Designing a nanobody against COX assembly mitochondrial protein

Target, COX assembly mitochondrial protein from Saccharomycetales: MAENNESRGKRLPMWVLGPKDDGEARKNLKDYAYSKCHEYVDAMATCSKAHGLAVFPACNEQRSKMVECLLFYQLDTKYLDHERDKVVQKKIQLALDKNKE

Starting nanobody, numbered sequentially along the chain: EVQLVESGGGLVQAGGSLGLSCSASGLTARVWFMGWYRQAPGKQREFVARIFRFLPTQYADTVKGRFTISRDNAKNTVYLQMNSLKPEDTAVYYCSSIDYSPRYYWGQGTLVTVSS

Structure prediction before any mutation:
């Protein structure tokens, strides 16, 4: 993201991205997926409220579309790698801020 | 019980083409997607392609533009057309599926060898 000359001189090794950082990226990806899929989530919720105990099979199509959309974003490594990059950039920025103080 | 059987593997020269198929039985309407993975000797299984019912297909960057996944729902069959094959494409190719739980299902695999 920030590719100015000053940030190009600082790199975090790949091993710096530990299990806690990867967990943060996966949590952020889940939030992103729900945001991108909000129409399907809302449609499922509306259908569920309308049918109560009969939600299945009545809402099977709504559930299918919702789950497919959520998995689309969470299974594609491009989206996860993007969130991983954000976590790395945040760590780089914190290191830069600490050096200025 | 879900069963996946791959076929179509073999020996092919670099630059050539090969079509894989995966016959599925025991699948229900609750299957979210089907896909292909591959595993080269000594390496971890890696994603190749995934086909959805309602959303666009997904491809690994290393195969995009060369491989095409497709499906025939009437036959419960998924295909992987592999063009412009390279020696690094040599691997055992696995068909995969995921159900609503989610639970992953795997075939036995079919070997693809690309000679230089």
């Amino acid at each position: 993201m920030a590719e100015n000359n000053e940030s190009r001189g600082k790199r975090l090794p790949m091993w710096v991205l530990g299990p806690k950082d990867d967990g943060e990226a996966r949590k952020n990806l889940k939030d992103y997926a729900y945001s991108k899929c909000h129409e399907y989530v809302d449609a499922m919720a509306t259908c569920s409220k309308a049918h109560g105990l009969a939600v299945f099979p009545a809402c099977n199509e709504q559930r299918s579309k919702m789950v497919e959309c959520l998995l689309f974003y969470q299974l594609d490594t491009k989206y996860l790698d993007h969130e991983r990059d954000k976590v790395v950039q945040k760590k780089i920025q914190l290191a830069l801020d600490k050096n200025k103080e | 019980e879900v069963q996946l059987v791959e076929s179509g593997g073999g020996l092919v020269q670099a630059g050539g083409s090969l079509g894989l198929s995966c016959s599925a039985s025991g699948l229900t309407a609750r299957v979210w997607f089907m896909g292909w993975y591959r595993q080269a000797p000594g390496k971890q299984r890696e994603f190749v392609a995934r086909i959805f019912r309602f959303l666009p297909t997904q491809y690994a960057d290393t195969v995009k533009g060369r491989f095409t996944i497709s499906r025939d729902n009437a036959k419960n069959t998924v295909y992987l057309q592999m063009n412009s094959l390279k020696p690094e494409d040599t691997a055992v190719y696995y068909c995969s599926s995921i159900d609503y739980s989610p639970r992953y299902y795997w075939g036995q695999g079919t070997l693809v060898t690309v000679s230089s």

All structures here are computed, so every effect on binding is a prediction and not a measurement.

Trial 1. The binder receives W32V, R53S, L55G and Y104S. W32, in CDR1, rests on target S64 and V67. In CDR2, R53 hydrogen-bonds to target S64 and, through backbone, to E68, while L55 lies against target E68, C69 and F72. Y104, in CDR3, grazes target L75. The predicted effect is strongly negative, and no reliable pose emerges. Shrinking so many side chains may remove too much contact, but no single change can be blamed.

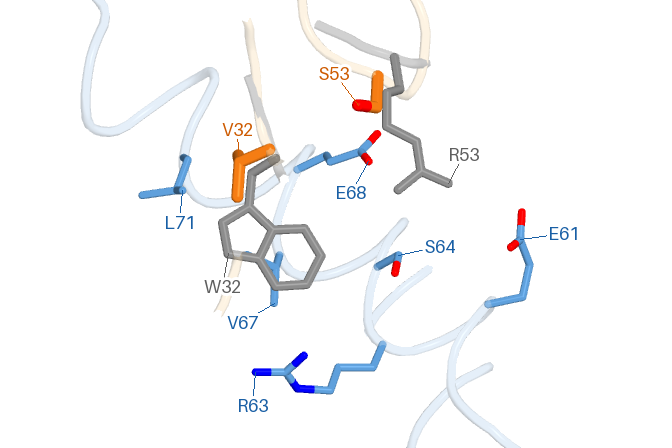
W32V and R53S near target S64, V67 and E68, with old side chains gray, new ones orange and target residues blue. Only one of the repeated predictions is pictured each time, with dashes for its possible hydrogen bonds; the discussion ignores those that don't recur across predictions.

Trial 2. Y104F removes the hydroxyl from the binder tyrosine that grazes target L75. The variant scores far below the starting design and has no dependable placement. So faint a contact does not explain so large a drop.

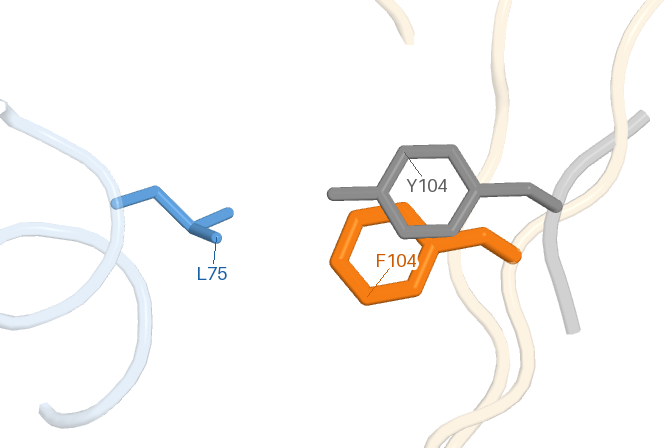
Y104F beside target L75.

Trial 3. P56T replaces a CDR2 proline that sits against target F72. This is predicted to weaken binding greatly, leaving the pose uncertain. Proline restricts the backbone and offers a nonpolar ring to the phenylalanine; the more flexible, polar threonine may do neither job well.

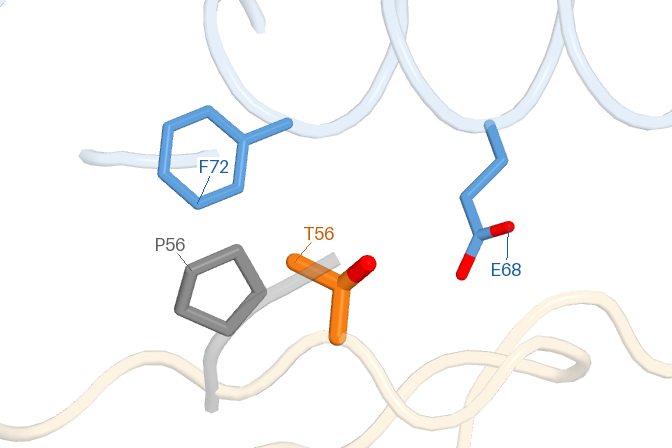
P56T near target E68 and F72.

Trial 4. F54K changes a CDR2 residue that leans on target K65 and E68 and has a backbone hydrogen bond to E68. The variant is predicted to bind much more weakly, with no trustworthy pose. A positive charge beside target K65 may be unwelcome, despite the glutamate nearby.

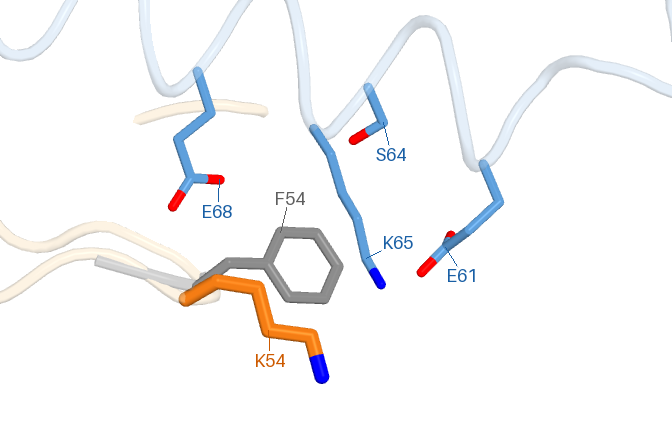
F54K near target E61, K65 and E68, with the variant laid onto the earlier design's pose.

Trial 5. R53S, L55G, P56K and Y104D come together. The old CDR2 residues span target S64, E68, C69 and F72, and binder Y104 brushes target L75. The result scores far below the starting design, and the binder finds no settled position. Losing proline while gaining glycine could loosen CDR2, although the changes cannot be separated.

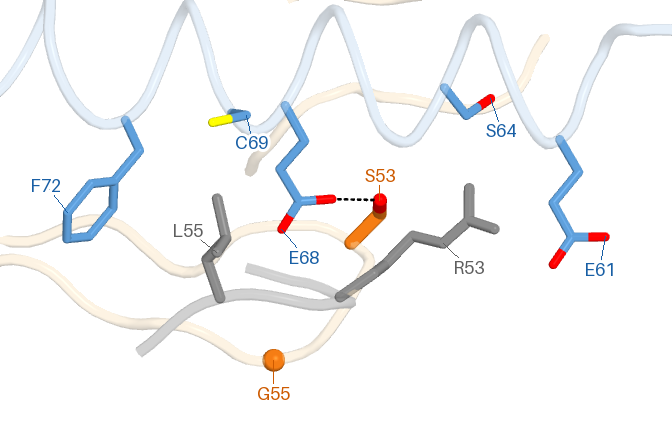
R53S and L55G near target S64, E68, C69 and F72.

Trial 6. S101F and P102Y replace two CDR3 residues that have no stable contact with the target. The predicted effect is positive, and the variant becomes the current lead. Binder Y102 lies against target L71 and hydrogen-bonds to Q74, and binder Y100 now meets target S64. F101 still has no lasting contact. The gain plausibly comes from CDR3 covering more of the helix, with tyrosine offering a ring to the leucine and a polar group to the glutamine, but neither change is tested alone.

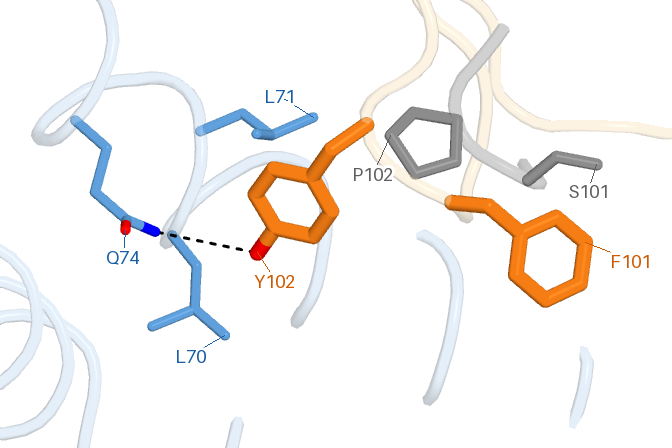
P102Y and S101F near target L70, L71 and Q74.

Trial 7. I98N puts a polar amide in place of a CDR3 isoleucine that lightly touches target L71 and L75. It scores below the current lead. N98 keeps no regular contact, binder F33 loses target E68, and binder Y100 loses target S64. Asparagine is a poor partner for leucines, and the wider losses suggest that the isoleucine also supports its neighbors.

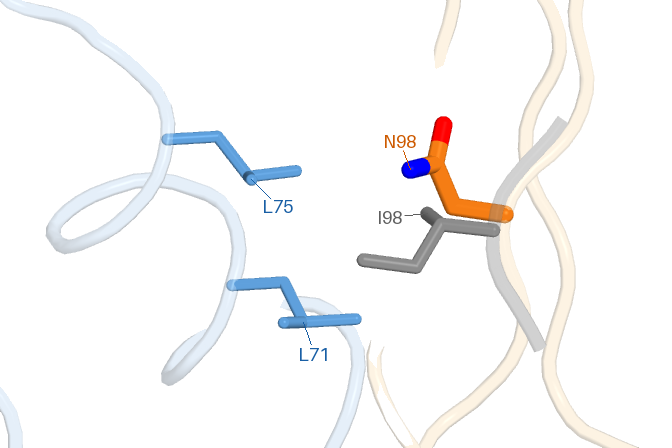
I98N near target L71 and L75.

Trial 8. W32V is tried alone, on a lead in which the CDR1 tryptophan no longer contacts the target consistently. The change is predicted to strengthen binding and is carried forward. V32 nestles against target V67 and E68. Binder Y100 gains contact and a hydrogen bond with target N60, plus a backbone hydrogen bond to R63, while binder F33 loses target E68. The compact valine probably lets CDR3 settle onto the helix. This change was also part of trial 1, so a group's result need not describe each member.

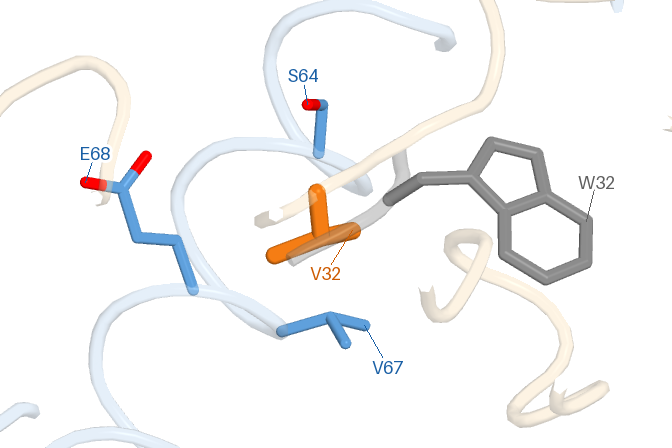
W32V near target S64, V67 and E68.

Trial 9. P56I and Y100I are combined. Binder P56 rests on target F72, and binder Y100 runs along target N60, R63, S64 and V67, hydrogen-bonding to N60 and R63. The pair scores far below the current lead. I56 still meets target F72, and I100 keeps much of the tyrosine's footprint, though not V67 or the N60 hydrogen bond. Binder F52 and F101 gain target L71 and R63, respectively, but binder R53 and L55 lose their backbone bonds to target E68, and binder F54 leaves target K65. Together with trial 3, this suggests that proline helps shape CDR2.

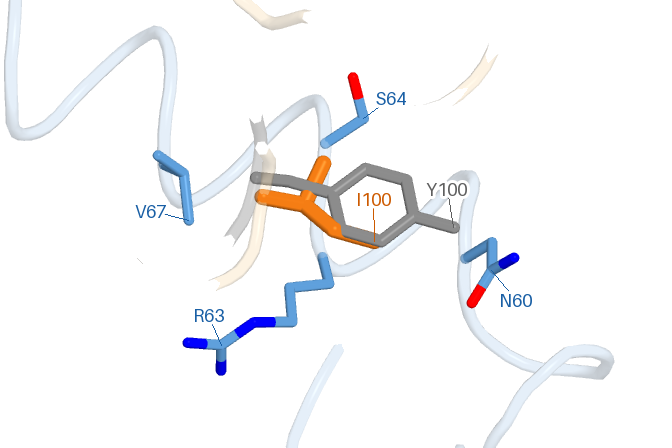
Y100I near target N60, R63, S64 and V67.

Trial 10. R50H and F54L alter CDR2, where R50 touches target L75 and F54 touches target K65 and E68. The predicted effect is sharply negative, with no credible pose. Histidine may be too short to reach the leucine as arginine does, but this trial cannot assign the loss to either change.

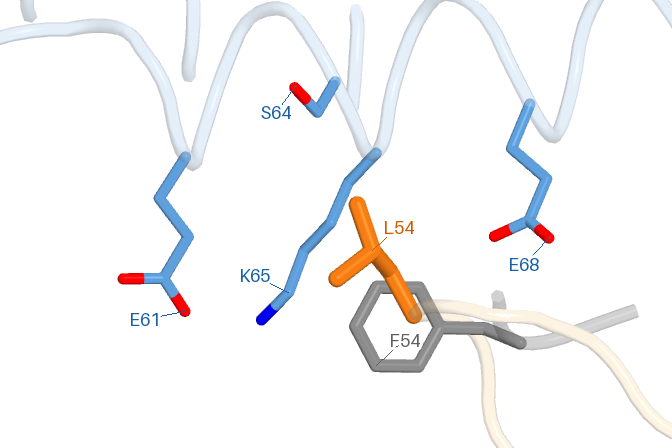
F54L near target E61, S64, K65 and E68.

Trial 11. F54S swaps the binder ring lying over target K65 and E68 for a small polar side chain. The variant scores about level with the current lead and is not kept. S54 retains the backbone bond to target E68 and adds a side-chain hydrogen bond to it, while binder V32 picks up target S64. The polar contact seems to offset the lost packing.

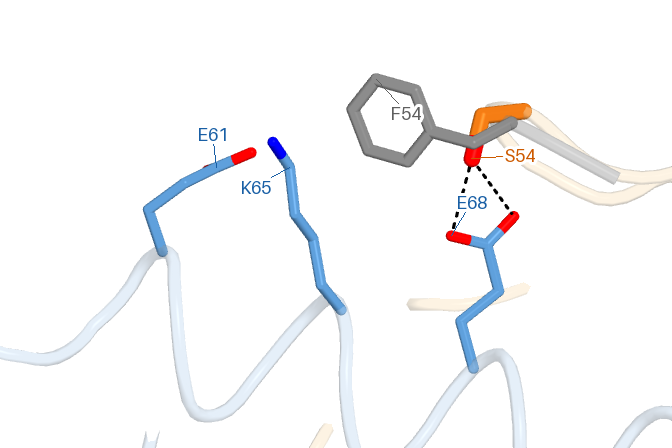
F54S near target E61, K65 and E68.

Trial 12. F52N and Q58H change the two flanks of CDR2. F52 covers target E68 and F72; Q58 touches target F72 and D76 and hydrogen-bonds to the F72 backbone. The variant is predicted to bind far more weakly and cannot be placed with confidence. Both old residues help enclose target F72, so losing the aromatic partner, the glutamine's hydrogen bond, or both could be responsible.

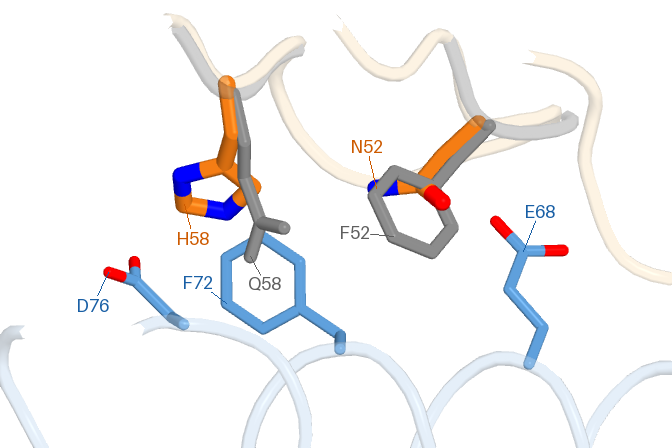
Q58H and F52N near target E68, F72 and D76, with the variant laid onto the earlier design's pose.

Trial 13. F33W, R50Y, Y100K and Y102N reach across all the binder's CDRs. F33 contacts target L71 and L75, R50 contacts L75, Y100 follows the target helix from N60 to V67, and Y102 meets V67 and L71. The variant scores far below the current lead and adopts a different pose. Binder W33 and Y50 now meet target F72, while W33, N102 and, faintly, K100 gather at target L75. Added bulk and the loss of the CDR3 rings may together spoil the original fit.

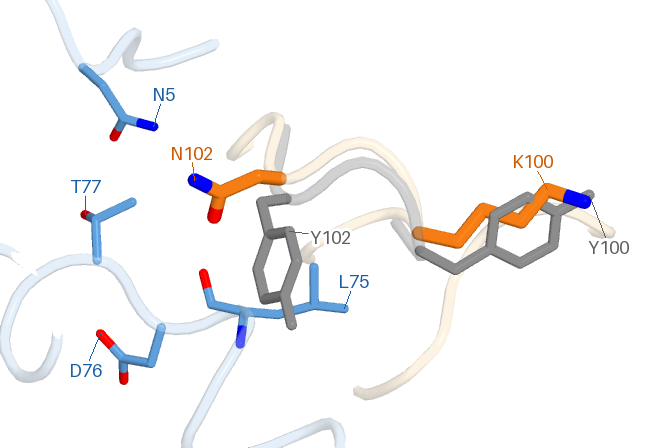
Y100K and Y102N near target L75, D76 and T77, with the old binder laid onto the new pose.

Trial 14. F54L and Y104F are paired, replacing binder residues that lean on target K65 and E68 and skim target L75, respectively. Predicted binding is essentially unchanged, and the current lead stays. L54 reproduces the phenylalanine's contacts, and F104 makes no lasting one. Leucine's apparent adequacy points toward R50H as the problem in trial 10. Y104F is tolerated here, unlike in trial 2, perhaps because this lead is more securely seated.

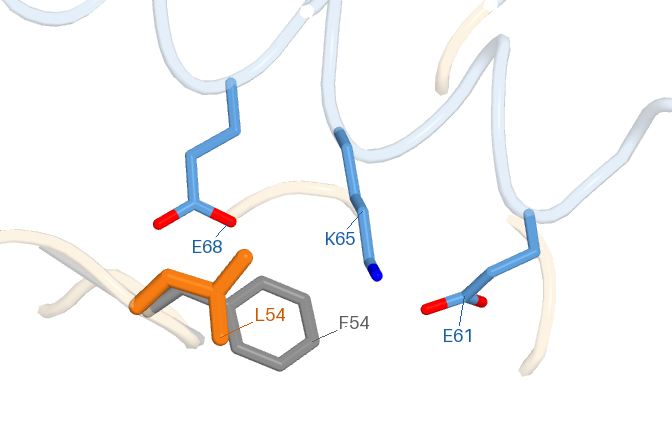
F54L near target E61, K65 and E68.

Trial 15. The changes are R30L, F54S, L55G and Y100I. R30, in CDR1, has no stable target contact. Binder F54 touches target K65 and E68, binder L55 touches target E68, C69 and F72, and binder Y100 spans target N60 to V67. The combination is predicted to bind more tightly and becomes the current lead. L30 grazes target N60, S54 hydrogen-bonds to target E68, and I100 fits against target N60, R63 and S64, keeping the backbone bond to R63. G55 gives up its contacts, and binder R53 loses its backbone bond to target E68, but binder F52 gains target L71 and binder F101 gains target R63. A slimmer CDR2 tip may let these rings seat better, though no single change earns the credit. The presence of Y100I here makes P56I the likelier liability in trial 9.

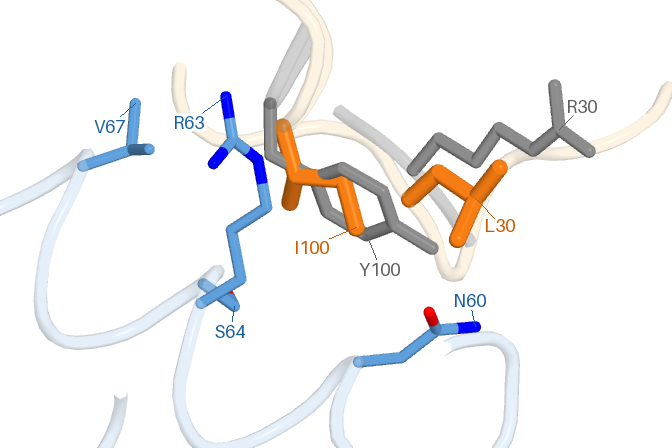
Y100I and R30L near target N60, R63, S64 and V67.

Trial 16. V32H, F33I, S54R and F101V are made together. Binder V32 meets target V67 and E68, F33 covers target L71 and L75, S54 bonds to target E68, and F101 lies against target F56 and R63. The predicted effect is strongly negative. H32 gains a hydrogen bond to target E68 and R54 a salt bridge to target E61, but I33 loses target L75 and V101 has no regular contact. Binder I98 also loses target L71, and binder I100 loses target N60 and its bond to R63. The new polar contacts apparently cannot repay the lost packing, and R54 again puts a positive charge beside target K65.

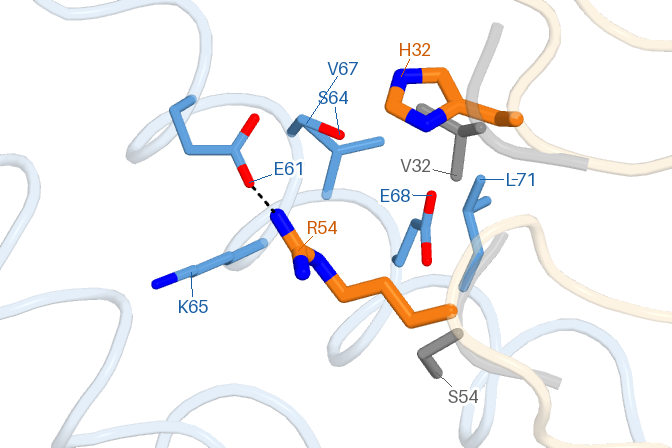
S54R and V32H near target E61, K65, V67 and E68.

Trial 17. V32Y and F52Y introduce tyrosines where binder V32 touches target V67 and E68 and binder F52 touches target E68, L71 and F72. The variant scores far below the current lead, with no convincing pose. Crowding at binder position 32 would fit the earlier preference for valine over tryptophan, though the added hydroxyl at 52 may contribute.

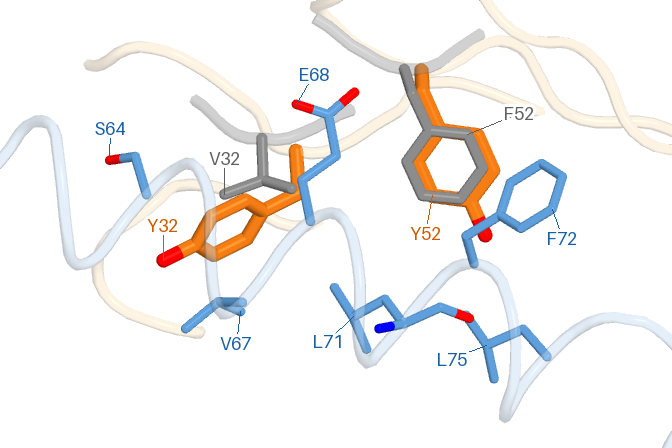
F52Y and V32Y near target V67, E68, L71 and F72.

Trial 18. L30K, F33Y, F52Y and I100D make the binder more polar. L30 brushes target N60, F33 covers target L71 and L75, F52 meets target E68, L71 and F72, and I100 meets target N60, R63 and S64. Together they are predicted to weaken binding. K30 forms a salt bridge with target E61, and D100 forms one with target R63 and hydrogen-bonds to S64. Y52 preserves the old contacts, which casts more suspicion on V32Y in trial 17, but Y33 loses target L71. Lost leucine coverage and the cost of pulling charges out of water may outweigh the salt bridges.

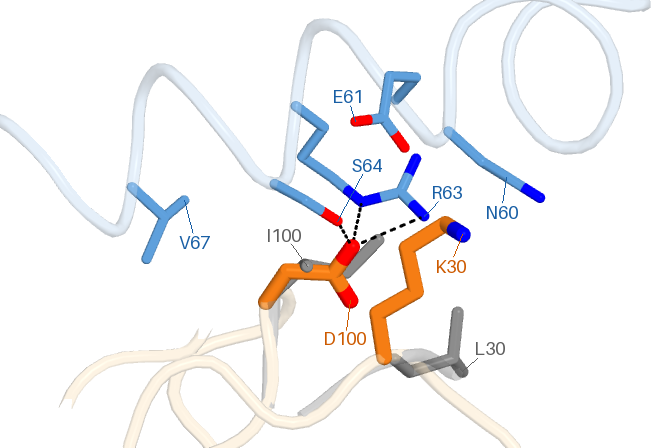
I100D and L30K near target N60, E61, R63 and S64.

Trial 19. D99N removes the charge from a CDR3 residue that only skims target V67. The predicted effect is neutral, and the change is not kept. N99 makes the same glancing contact, suggesting that this charge matters little.

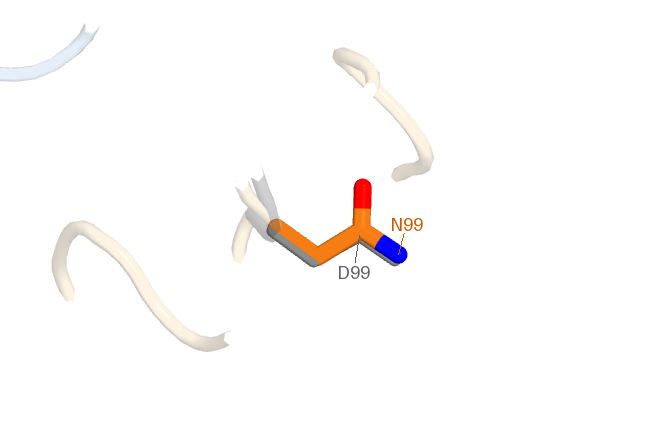
D99N, with no target residue close enough to be drawn.

The best design overall is the lead from trial 15, carrying R30L, W32V, F54S, L55G, Y100I, S101F and P102Y. It scores far above the starting design, and its interface is modeled with confidence.

Final nanobody: EVQLVESGGGLVQAGGSLGLSCSASGLTALVVFMGWYRQAPGKQREFVARIFRSGPTQYADTVKGRFTISRDNAKNTVYLQMNSLKPEDTAVYYCSSIDIFYRYYWGQGTLVTVSS

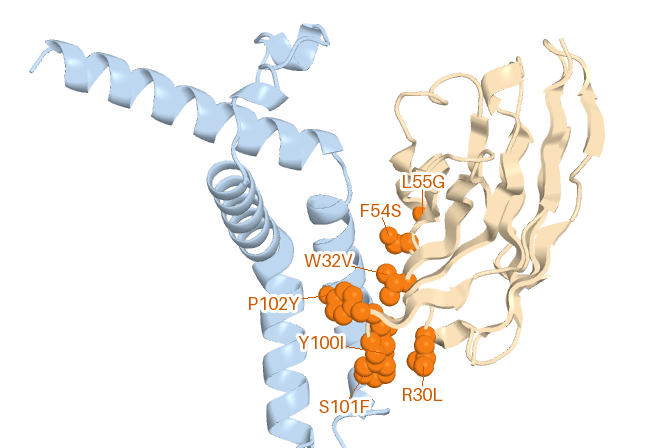
The whole final complex, with the target pale blue, the binder pale orange and side chains that differ from the start as orange spheres.

The predictions favor a binder that covers the target's nonpolar helical face at V67, L71, F72 and L75. Binder F33, F52, I98 and Y102 supply aromatic or aliphatic surface around target L71, with F33 and R50 reaching L75. Position 32 does best with a compact valine against target V67 and E68. Around target F72, the models favor keeping binder F52, the rigid P56, and Q58 with its hydrogen bond to the target backbone.

Toward the other end of the site, the favored design sets binder I100 against target N60, R63 and S64, and the F101 ring against target F56 and R63. Binder R53 pairs with target E61 and hydrogen-bonds to S64. Position 54 accepts phenylalanine, leucine or serine, each keeping a backbone hydrogen bond to target E68.

The predictions argue against replacing binder P56, making position 98 polar, or putting a bulky ring at 32 or a positive charge at 54. They also discourage trading nonpolar coverage for salt bridges, although that lesson, like the support for R50, F52 and Q58, rests on changes tested only in groups.